Sequence changes in a minibinder directed at a Sphingomonadaceae short chain dehydrogenase

The site on this short chain dehydrogenase from Sphingomonadaceae posed a problem of fitting largely nonpolar surfaces together while satisfying the polar groups among them. An exposed helix presented small aliphatic residues, a glycine and a glutamate, and beside it lay strands bearing larger hydrophobic side chains. All structures and outcomes described here were computed rather than measured, with each mutation judged by how a structure prediction model scored the interface.

Target sequence: MTTKYLIAFTNPVSVEQEQAYNDWYNGTHLPEVTALPGFRSAKRFKASASQLAGDPQFQYVALYELDDVETAVAALGKSAPDLTQTDTTAPEMQLIVVEEVFEHVPA

Starting binder, 78 residues: SENEEILEELKKLAEEAAEEDEEVAEEVREQIEILEEEGNYLQILMRILNILRKNGLTELPSAKKIKKFAAKRARKAF

The predicted pose of the binder on its target:
């Protein structure tokens, strides 16, 4: 069975709201979403100060591990009106569902 | 309402798909029926976009509008 993930690229609406955005995302949003059917766990990343090329369009990445994509999407669609909302997230975002196609572990 | 706009656009999509592949159009129509019964717009929009993607029909005129509606609904969850 190939594990699938949902990856969300987001930004806070402003530097002034970044703390509130992270507090909401970490303390409220991830717990609410990962409690839904089809979600197993999640972790978030912030863009490093060290970038290889250019400035990244998104400063934050949420990586959700999925048990089942159809179940997760159905649950999101059903539960979205009940999720705690925030006005601290910028409207621009990117979402992608991915699956592992290869893993290399160095010797 | 936005829901009415989405339903109207999905029906146009089914007509556009029928000009290319009637089997795909039937799949889209089945999803519209489920949407009218259950009301899970995010789920159904994502299913329909997957049907189009599997069949190479993502560039139909109504598909562009459906992508925008689906993105808007998904953004409310993230």
């Amino acid at each position: 069975m190939t594990t699938k993930y949902l990856i969300a690229f987001t930004n806070p609406v402003s530097v002034e709201q970044e703390q509130a955005y992270n507090d909401w995302y970490n303390g409220t949003h991830l717990p609410e979403v990962t409690a839904l059917p089809g979600f197993r766990s999640a972790k978030r990343f912030k863009a490093s100060a060290s970038q290889l090329a250019g400035d990244p369009q998104f400063q934050y990445v949420a990586l959700y591990e999925l048990d089942d994509v159809e179940t997760a999407v159905a649950a999101l669609g059903k539960s979205a009106p009940d999720l705690t909302q925030t006005d601290t997230t910028a409207p621009e975002m990117q979402l992608i569902v991915v699956e592992e196609v290869f893993e290399h572990v160095p010797a | 309402s936005e829901n009415e706009e989405i339903l109207e656009e999905l029906k146009k999509l089914a007509e556009e798909a029928a000009e290319e592949d009637e089997e795909v159009a039937e799949e889209v129509r089945e999803q519209i029926e489920i949407l009218e019964e259950e009301g899970n717009y995010l789920q159904i929009l994502m299913r329909i976009l997957n049907i189009l993607r599997k069949n190479g029909l993502t560039e139909l005129p109504s598909a562009k509008k459906i992508k925008k509606f689906a993105a808007k609904r998904a953004r409310k969850a993230f």

The starting binder engaged two areas. Its loop residue Asn40 and third-helix residues Leu42, Gln43, Met46 and Arg47 met the target helix from Glu70 to Gly77. At its C-terminus, Arg75 touched target Met93, the Ala77 backbone hydrogen-bonded to target His29, and Phe78 lay against target Leu6, Tyr64, Leu76 and Leu95. All mutations were in the binder, and each round was built on and compared with the best design so far.

Round 1. Leu42Val/Arg47Trp lowered predicted affinity sharply. The model could no longer place the binder with confidence. Leu42 had covered target Val73, Leu76 and Gly77, and Arg47 had formed a salt bridge with target Glu70, so shorter reach, lost charge or both may have been responsible.

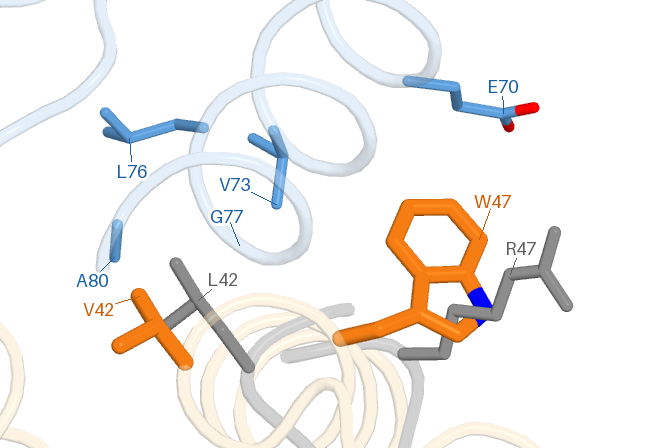
Leu42Val/Arg47Trp beside target Glu70, Val73, Leu76 and Gly77, with old side chains in gray, new ones in orange and target residues in blue. Dashes in these pictures mark polar contacts in a single prediction; only those that persist from model to model count as bonds in the text.

Round 2. Arg75Trp/Ala77Gly was computed to be highly unfavorable, and gave no reliable pose. Tryptophan may have fitted poorly where arginine had rested on target Met93. Glycine, a weak helix former, may have loosened the backbone that bonded to target His29.

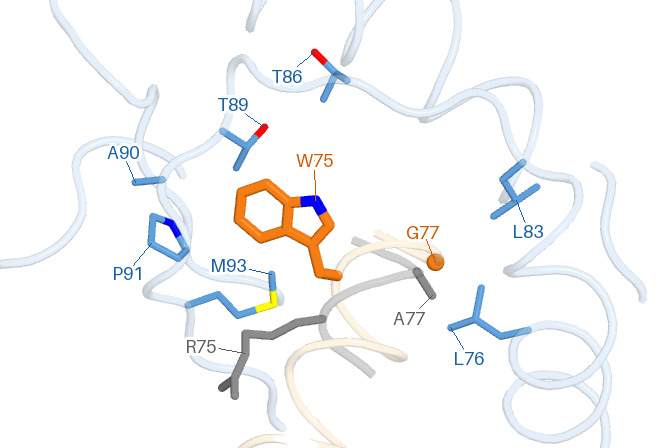
Arg75Trp/Ala77Gly near target Leu76, Leu83, Pro91 and Met93.

Round 3. Glu38Asp/Met46Phe raised predicted affinity greatly and became the best design so far. Methionine had touched only target Val73, whereas the broad phenyl ring also reached Val69. At the C-terminus, binder Ala77 gained contact with target Leu76, and binder Phe78 with target Ala8. Neither acid at position 38 made a steady contact, so added nonpolar burial by Phe46 was the likelier cause, although it was not tested alone.

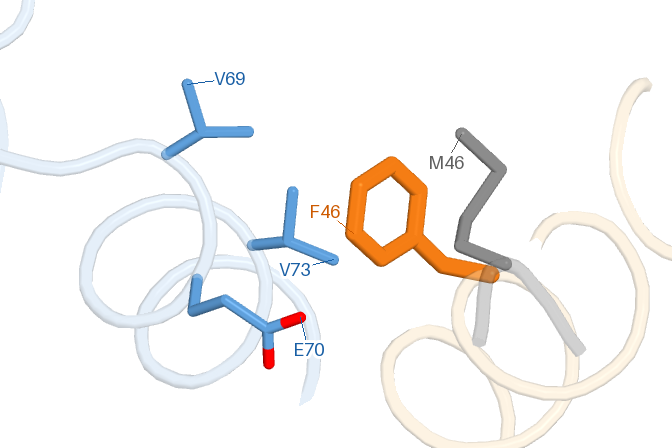
Met46Phe with target Val69, Glu70 and Val73.

Round 4. Phe46Asn/Arg75Ile was far inferior by the score. The small, polar asparagine lost target Val69 and only grazed Val73, probably leaving these valines poorly covered. Ile75 kept target Met93 but not Pro91, which the arginine had by then reached. The C-terminus also lost its hydrogen bond to target His29 and the packing gained in round 3.

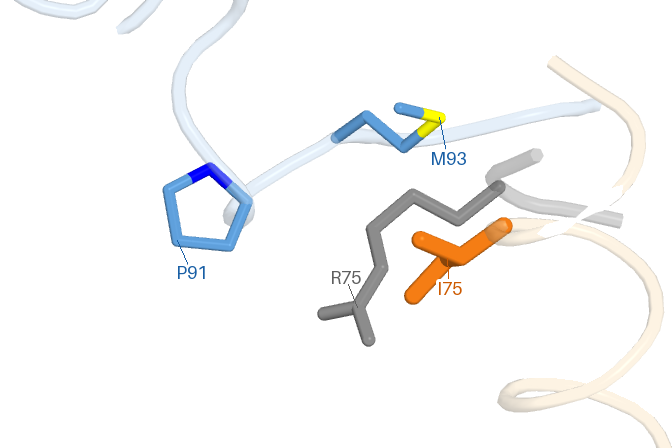
Arg75Ile beside target Pro91 and Met93.

Round 5. Leu42Phe/Gln43Leu was predicted to be advantageous and was carried forward. In the preceding design, Leu42 had touched target Leu76 and Gly77, and Gln43 only Ala74; both replacements added Val73. Because glycine has no side chain, the helix surface at target Gly77 plausibly suited a flat ring, while leucine offered a nonpolar partner for valine and alanine. The binder's Lys76 backbone also gained a hydrogen bond to target Gln85.

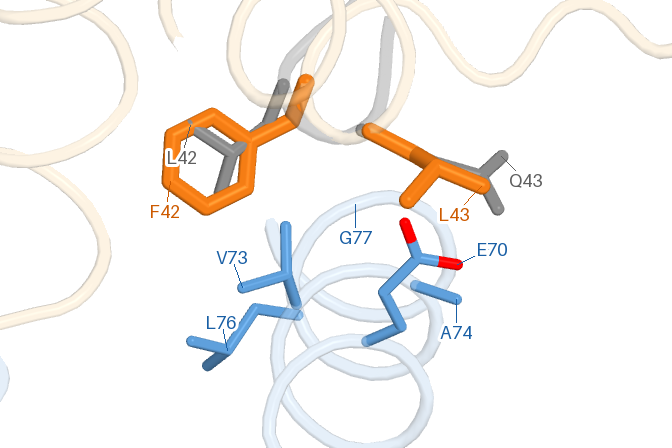
Leu42Phe/Gln43Leu against target Val73, Ala74, Leu76 and Gly77.

Round 6. With Leu43Val/Arg75Leu, predicted affinity fell steeply. Val43 still met target Val73 and Ala74, and Leu75 still met target Pro91 and Met93, so the contacts did not explain the loss.

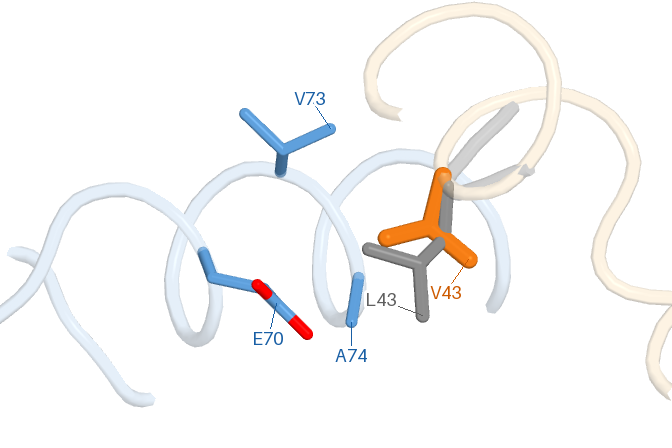
Leu43Val with target Glu70, Val73 and Ala74.

Round 7. Phe46Tyr/Arg47Gln was computed to be unfavorable. Tyrosine retained both target valines and also touched target Glu70, while glutamine replaced the salt bridge to that residue with a hydrogen bond. The weaker electrostatic pairing may have mattered, as may the cost of bringing a hydroxyl to a nonpolar patch.

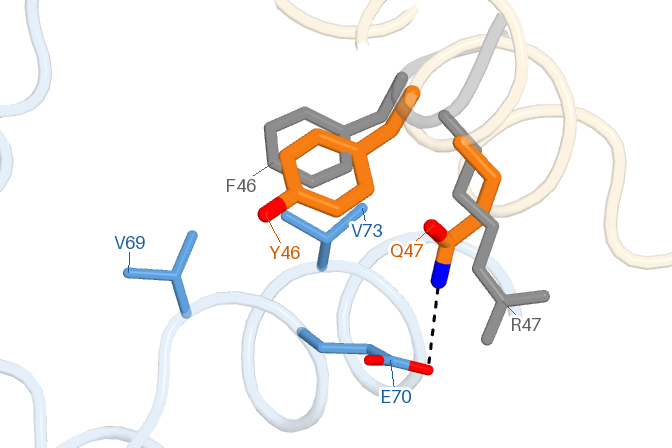
Phe46Tyr/Arg47Gln facing target Val69, Glu70 and Val73.

Round 8. Leu43Phe/Phe46Leu was predicted to be severely damaging. The binder's position became uncertain, even though the swap preserved its composition. Both original residues had packed on target Val73, which suggested that the placement of bulk around this valine mattered beyond overall hydrophobicity.

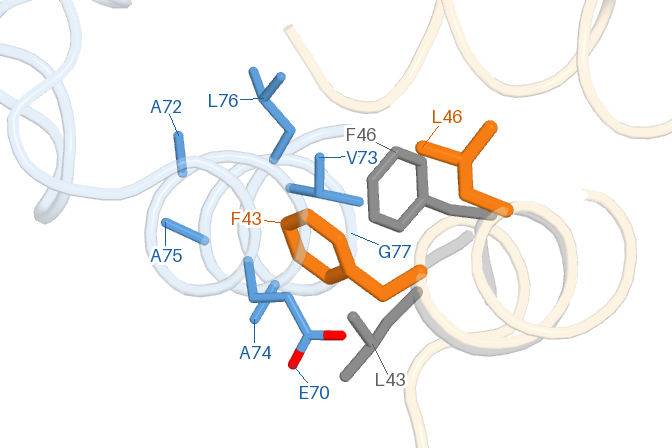
Leu43Phe/Phe46Leu laid onto the earlier design's pose, near target Glu70, Val73, Ala74 and Gly77.

Round 9. Phe46Met/Arg47Lys scored as markedly inferior, with no dependable complex. The mutations removed the ring from target Val69 and Val73 and changed the partner of target Glu70. Yet methionine had been accommodated in the starting design and lysine preserved the charge, so the size of the loss was not readily explained.

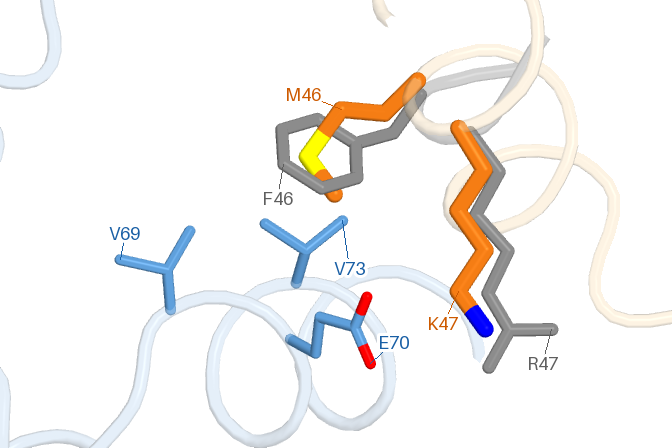
Phe46Met/Arg47Lys near target Val69, Glu70 and Val73.

Round 10. Asn40Asp/Phe78Trp caused a large fall in predicted affinity. Aspartate, lacking the amide hydrogen donor, lost the bond to the backbone of target Ala74 and scarcely touched Gly77. Trp78 reached target Met93 but gave up Ala8 and a backbone hydrogen bond that Phe78 had made to target Tyr25. The neighboring bonds to target His29 and Gln85 and the packing of binder Ala77 also disappeared, as though the larger ring had displaced the C-terminus.

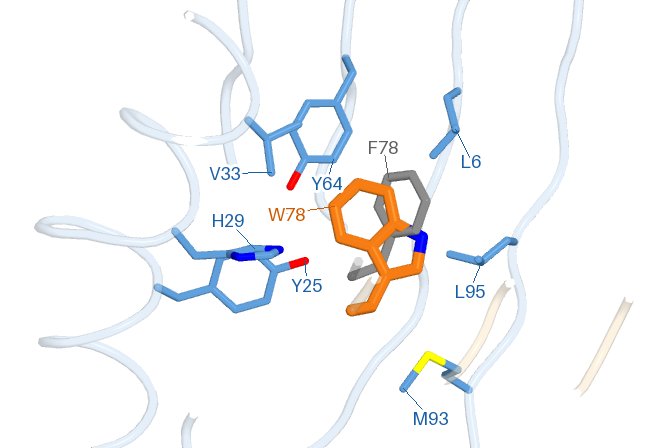
Phe78Trp among target Leu6, Tyr25, His29, Tyr64, Met93 and Leu95.

Round 11. Phe46Ile/Ala77Leu was predicted to be tolerated, scoring about level with the best design so far, and was not retained. Isoleucine held target Val73 but lost Val69. Leu77 kept the contacts with target His29 and Leu76 and extended to Ala80, while binder Phe78 added target Met93. A gain at the C-terminus may have offset a loss at position 46.

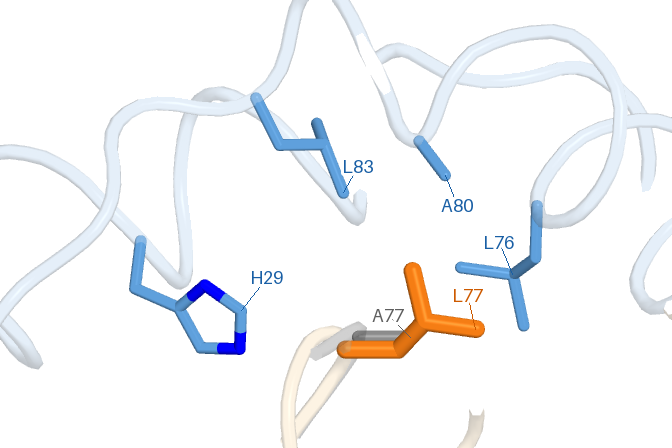
Ala77Leu with target His29, Leu76, Ala80 and Leu83.

Round 12. Predicted affinity rose with Ile48Thr/Ala77Leu, which became the best design so far. Leu77 again reached target Ala80, now with Phe46 intact, and binder Arg47 packed against target Glu70 in addition to forming its salt bridge. Position 48 had no stable target contact before or after. Together with round 11, this pointed to the leucine's extra nonpolar contact, though an indirect effect of threonine remained possible.

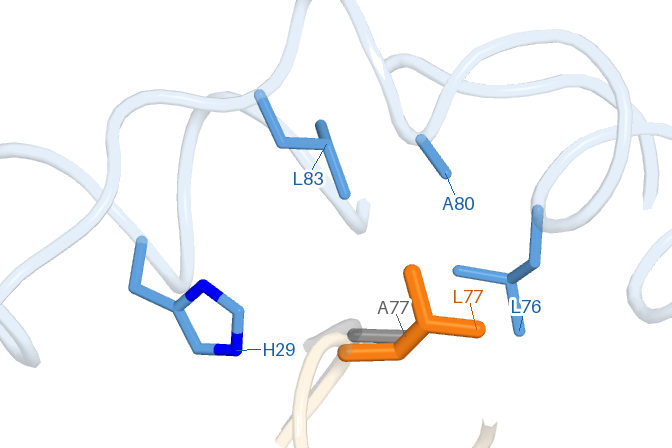
Ala77Leu beside target His29, Leu76, Ala80 and Leu83.

Round 13. Asn40Ser/Leu43Val was computed to be strongly unfavorable. Serine, perhaps too short, lost the hydrogen bond to target Ala74 and only brushed Gly77. Val43 kept target Val73 but not Ala74, and binder Arg47 lost its packing on target Glu70. Valine at 43 had now accompanied two large losses, consistent with its shorter reach and weaker helix preference.

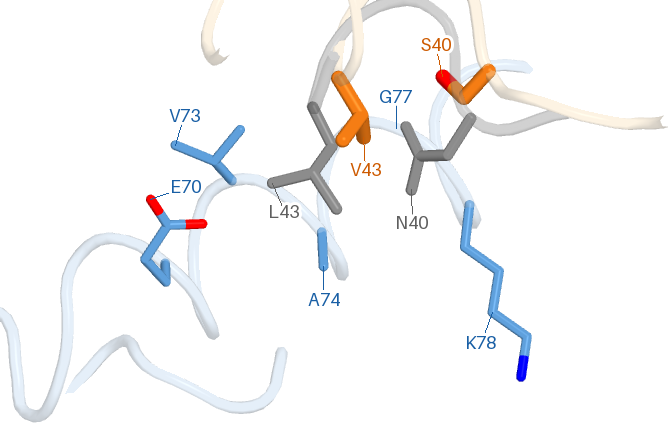
Asn40Ser/Leu43Val along target Glu70, Val73, Ala74 and Gly77.

Round 14. Leu43Thr/Phe78His reduced predicted affinity drastically, and no trustworthy pose emerged. Leu43 had covered target Val73 and Ala74, and Phe78 had nestled among target Leu6, Ala8, Tyr64, Leu76 and Leu95. Polar replacements were probably costly to bury in such surroundings.

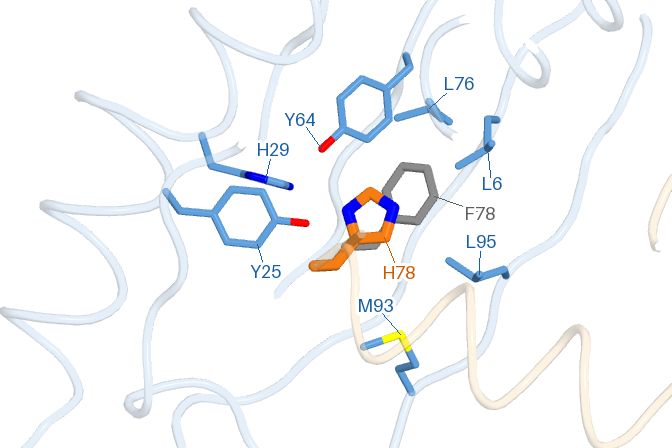
Phe78His laid onto the earlier design's pose, among target Leu6, Tyr25, Tyr64, Leu76 and Leu95.

Round 15. Lys76Leu/Phe78Met left predicted affinity essentially unchanged and was not adopted. Binder Lys76 had by then only grazed target Gln85, and its replacement made no steady contact. Met78 lost target Ala8 but kept the other hydrophobic partners, and its backbone bonded to target Tyr25 and His29. Elsewhere, binder Leu43 and Arg47 lost packing on target Val73 and Glu70, respectively. The flexible methionine apparently filled the pocket adequately without a ring.

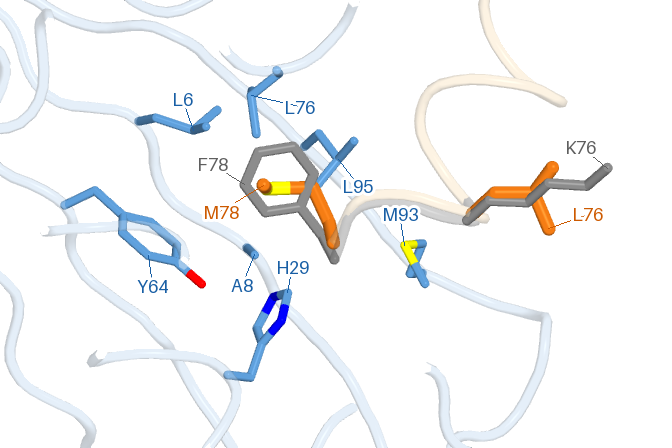
Lys76Leu/Phe78Met near target Leu6, Ala8, His29, Tyr64, Leu76 and Leu95.

Round 16. Asn40Tyr/Leu43Phe was much inferior by the score, and the binder could not be positioned reliably. Both original residues had lain close to target Ala74, where the rings may have been too bulky. Tyrosine also removed the amide that had bonded to the target backbone.

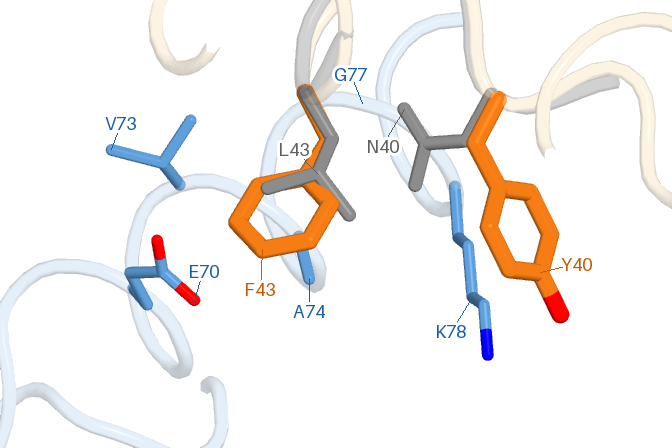
Asn40Tyr/Leu43Phe laid onto the earlier design's pose, beside target Val73, Ala74, Gly77 and Lys78.

Round 17. Arg47Ile/Ala74Thr was predicted to be damaging. Isoleucine forfeited the salt bridge and made only marginal contact with target Glu70. Binder Ala74 had skimmed target Met93 and Leu95, and threonine packed on the latter. Any benefit from that packing was probably outweighed by the lost charge pair.

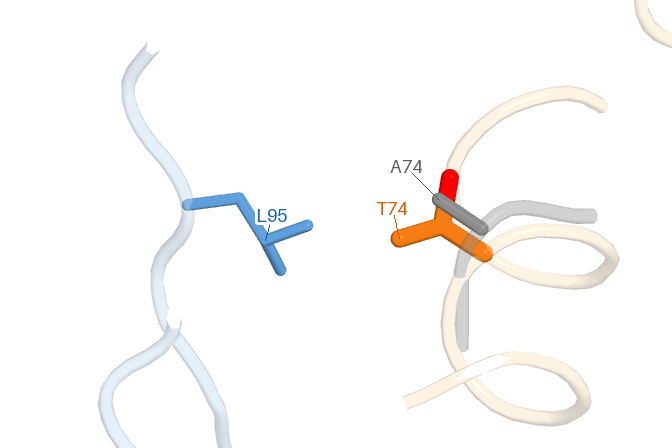
Binder Ala74Thr next to target Leu95.

Round 18. Phe42Arg/Phe78Leu was computed to be very unfavorable, leaving the binding mode unresolved. Arginine put a charge where the ring had covered target Val73, Leu76 and Gly77. Leucine, branched and shorter than phenylalanine or methionine, may have underfilled the pocket by target Leu6 and Leu95.

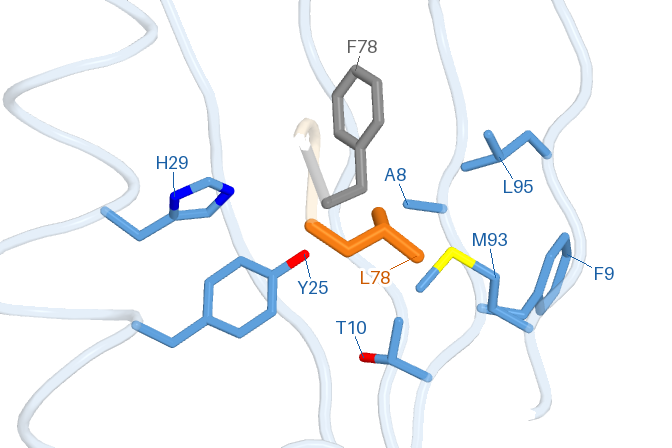
Phe78Leu laid onto the earlier design's pose, near target Ala8, Tyr25, His29, Met93 and Leu95.

The best design overall was that of round 12, carrying Glu38Asp/Leu42Phe/Gln43Leu/Met46Phe/Ile48Thr/Ala77Leu. Its interface was modelled with confidence, and its predicted affinity was far above that of the starting binder.

Final sequence: SENEEILEELKKLAEEAAEEDEEVAEEVREQIEILEEDGNYFLILFRTLNILRKNGLTELPSAKKIKKFAAKRARKLF

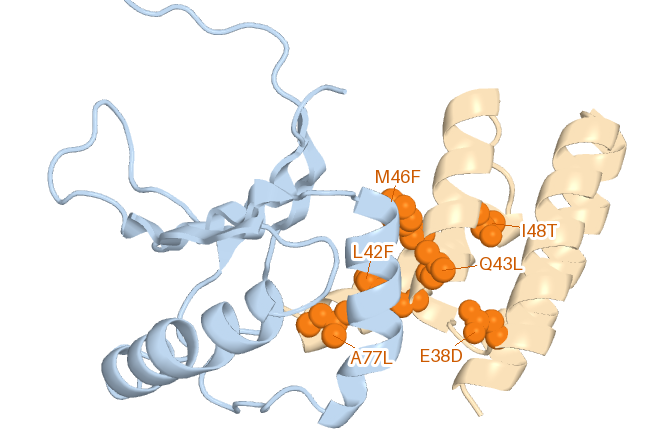
The final complex, with the target in pale blue, the binder in pale orange and side chains that differ from the start as orange spheres.

Because mutations came in pairs, preferences at single positions remained inferences. On the target helix, the predictions favored a nonpolar cluster around Val73: binder Phe42 over target Leu76 and Gly77, Leu43 against target Ala74, and Phe46 reaching target Val69. Two polar contacts flanked it, from binder Asn40 to the target Ala74 backbone and from binder Arg47 to target Glu70. At the C-terminus, they favored Arg75 on target Met93, Leu77 reaching target Ala80, and phenylalanine, or possibly methionine, at 78 in the pocket formed by target Leu6, Tyr64, Leu76 and Leu95. Backbone hydrogen bonds to target Tyr25 and His29 accompanied that fit.

The predictions disfavored designs that replaced binder Asn40, Arg47 or Arg75, even with lysine at 47. They also weighed against valine or arginine at 42; valine, threonine or phenylalanine at 43; asparagine, tyrosine, leucine or a return to methionine at 46; glycine at 77; and tryptophan, histidine or leucine at 78. Overall, they favored nonpolar side chains matched in size and shape to each patch, with the polar contacts at the edges preserved.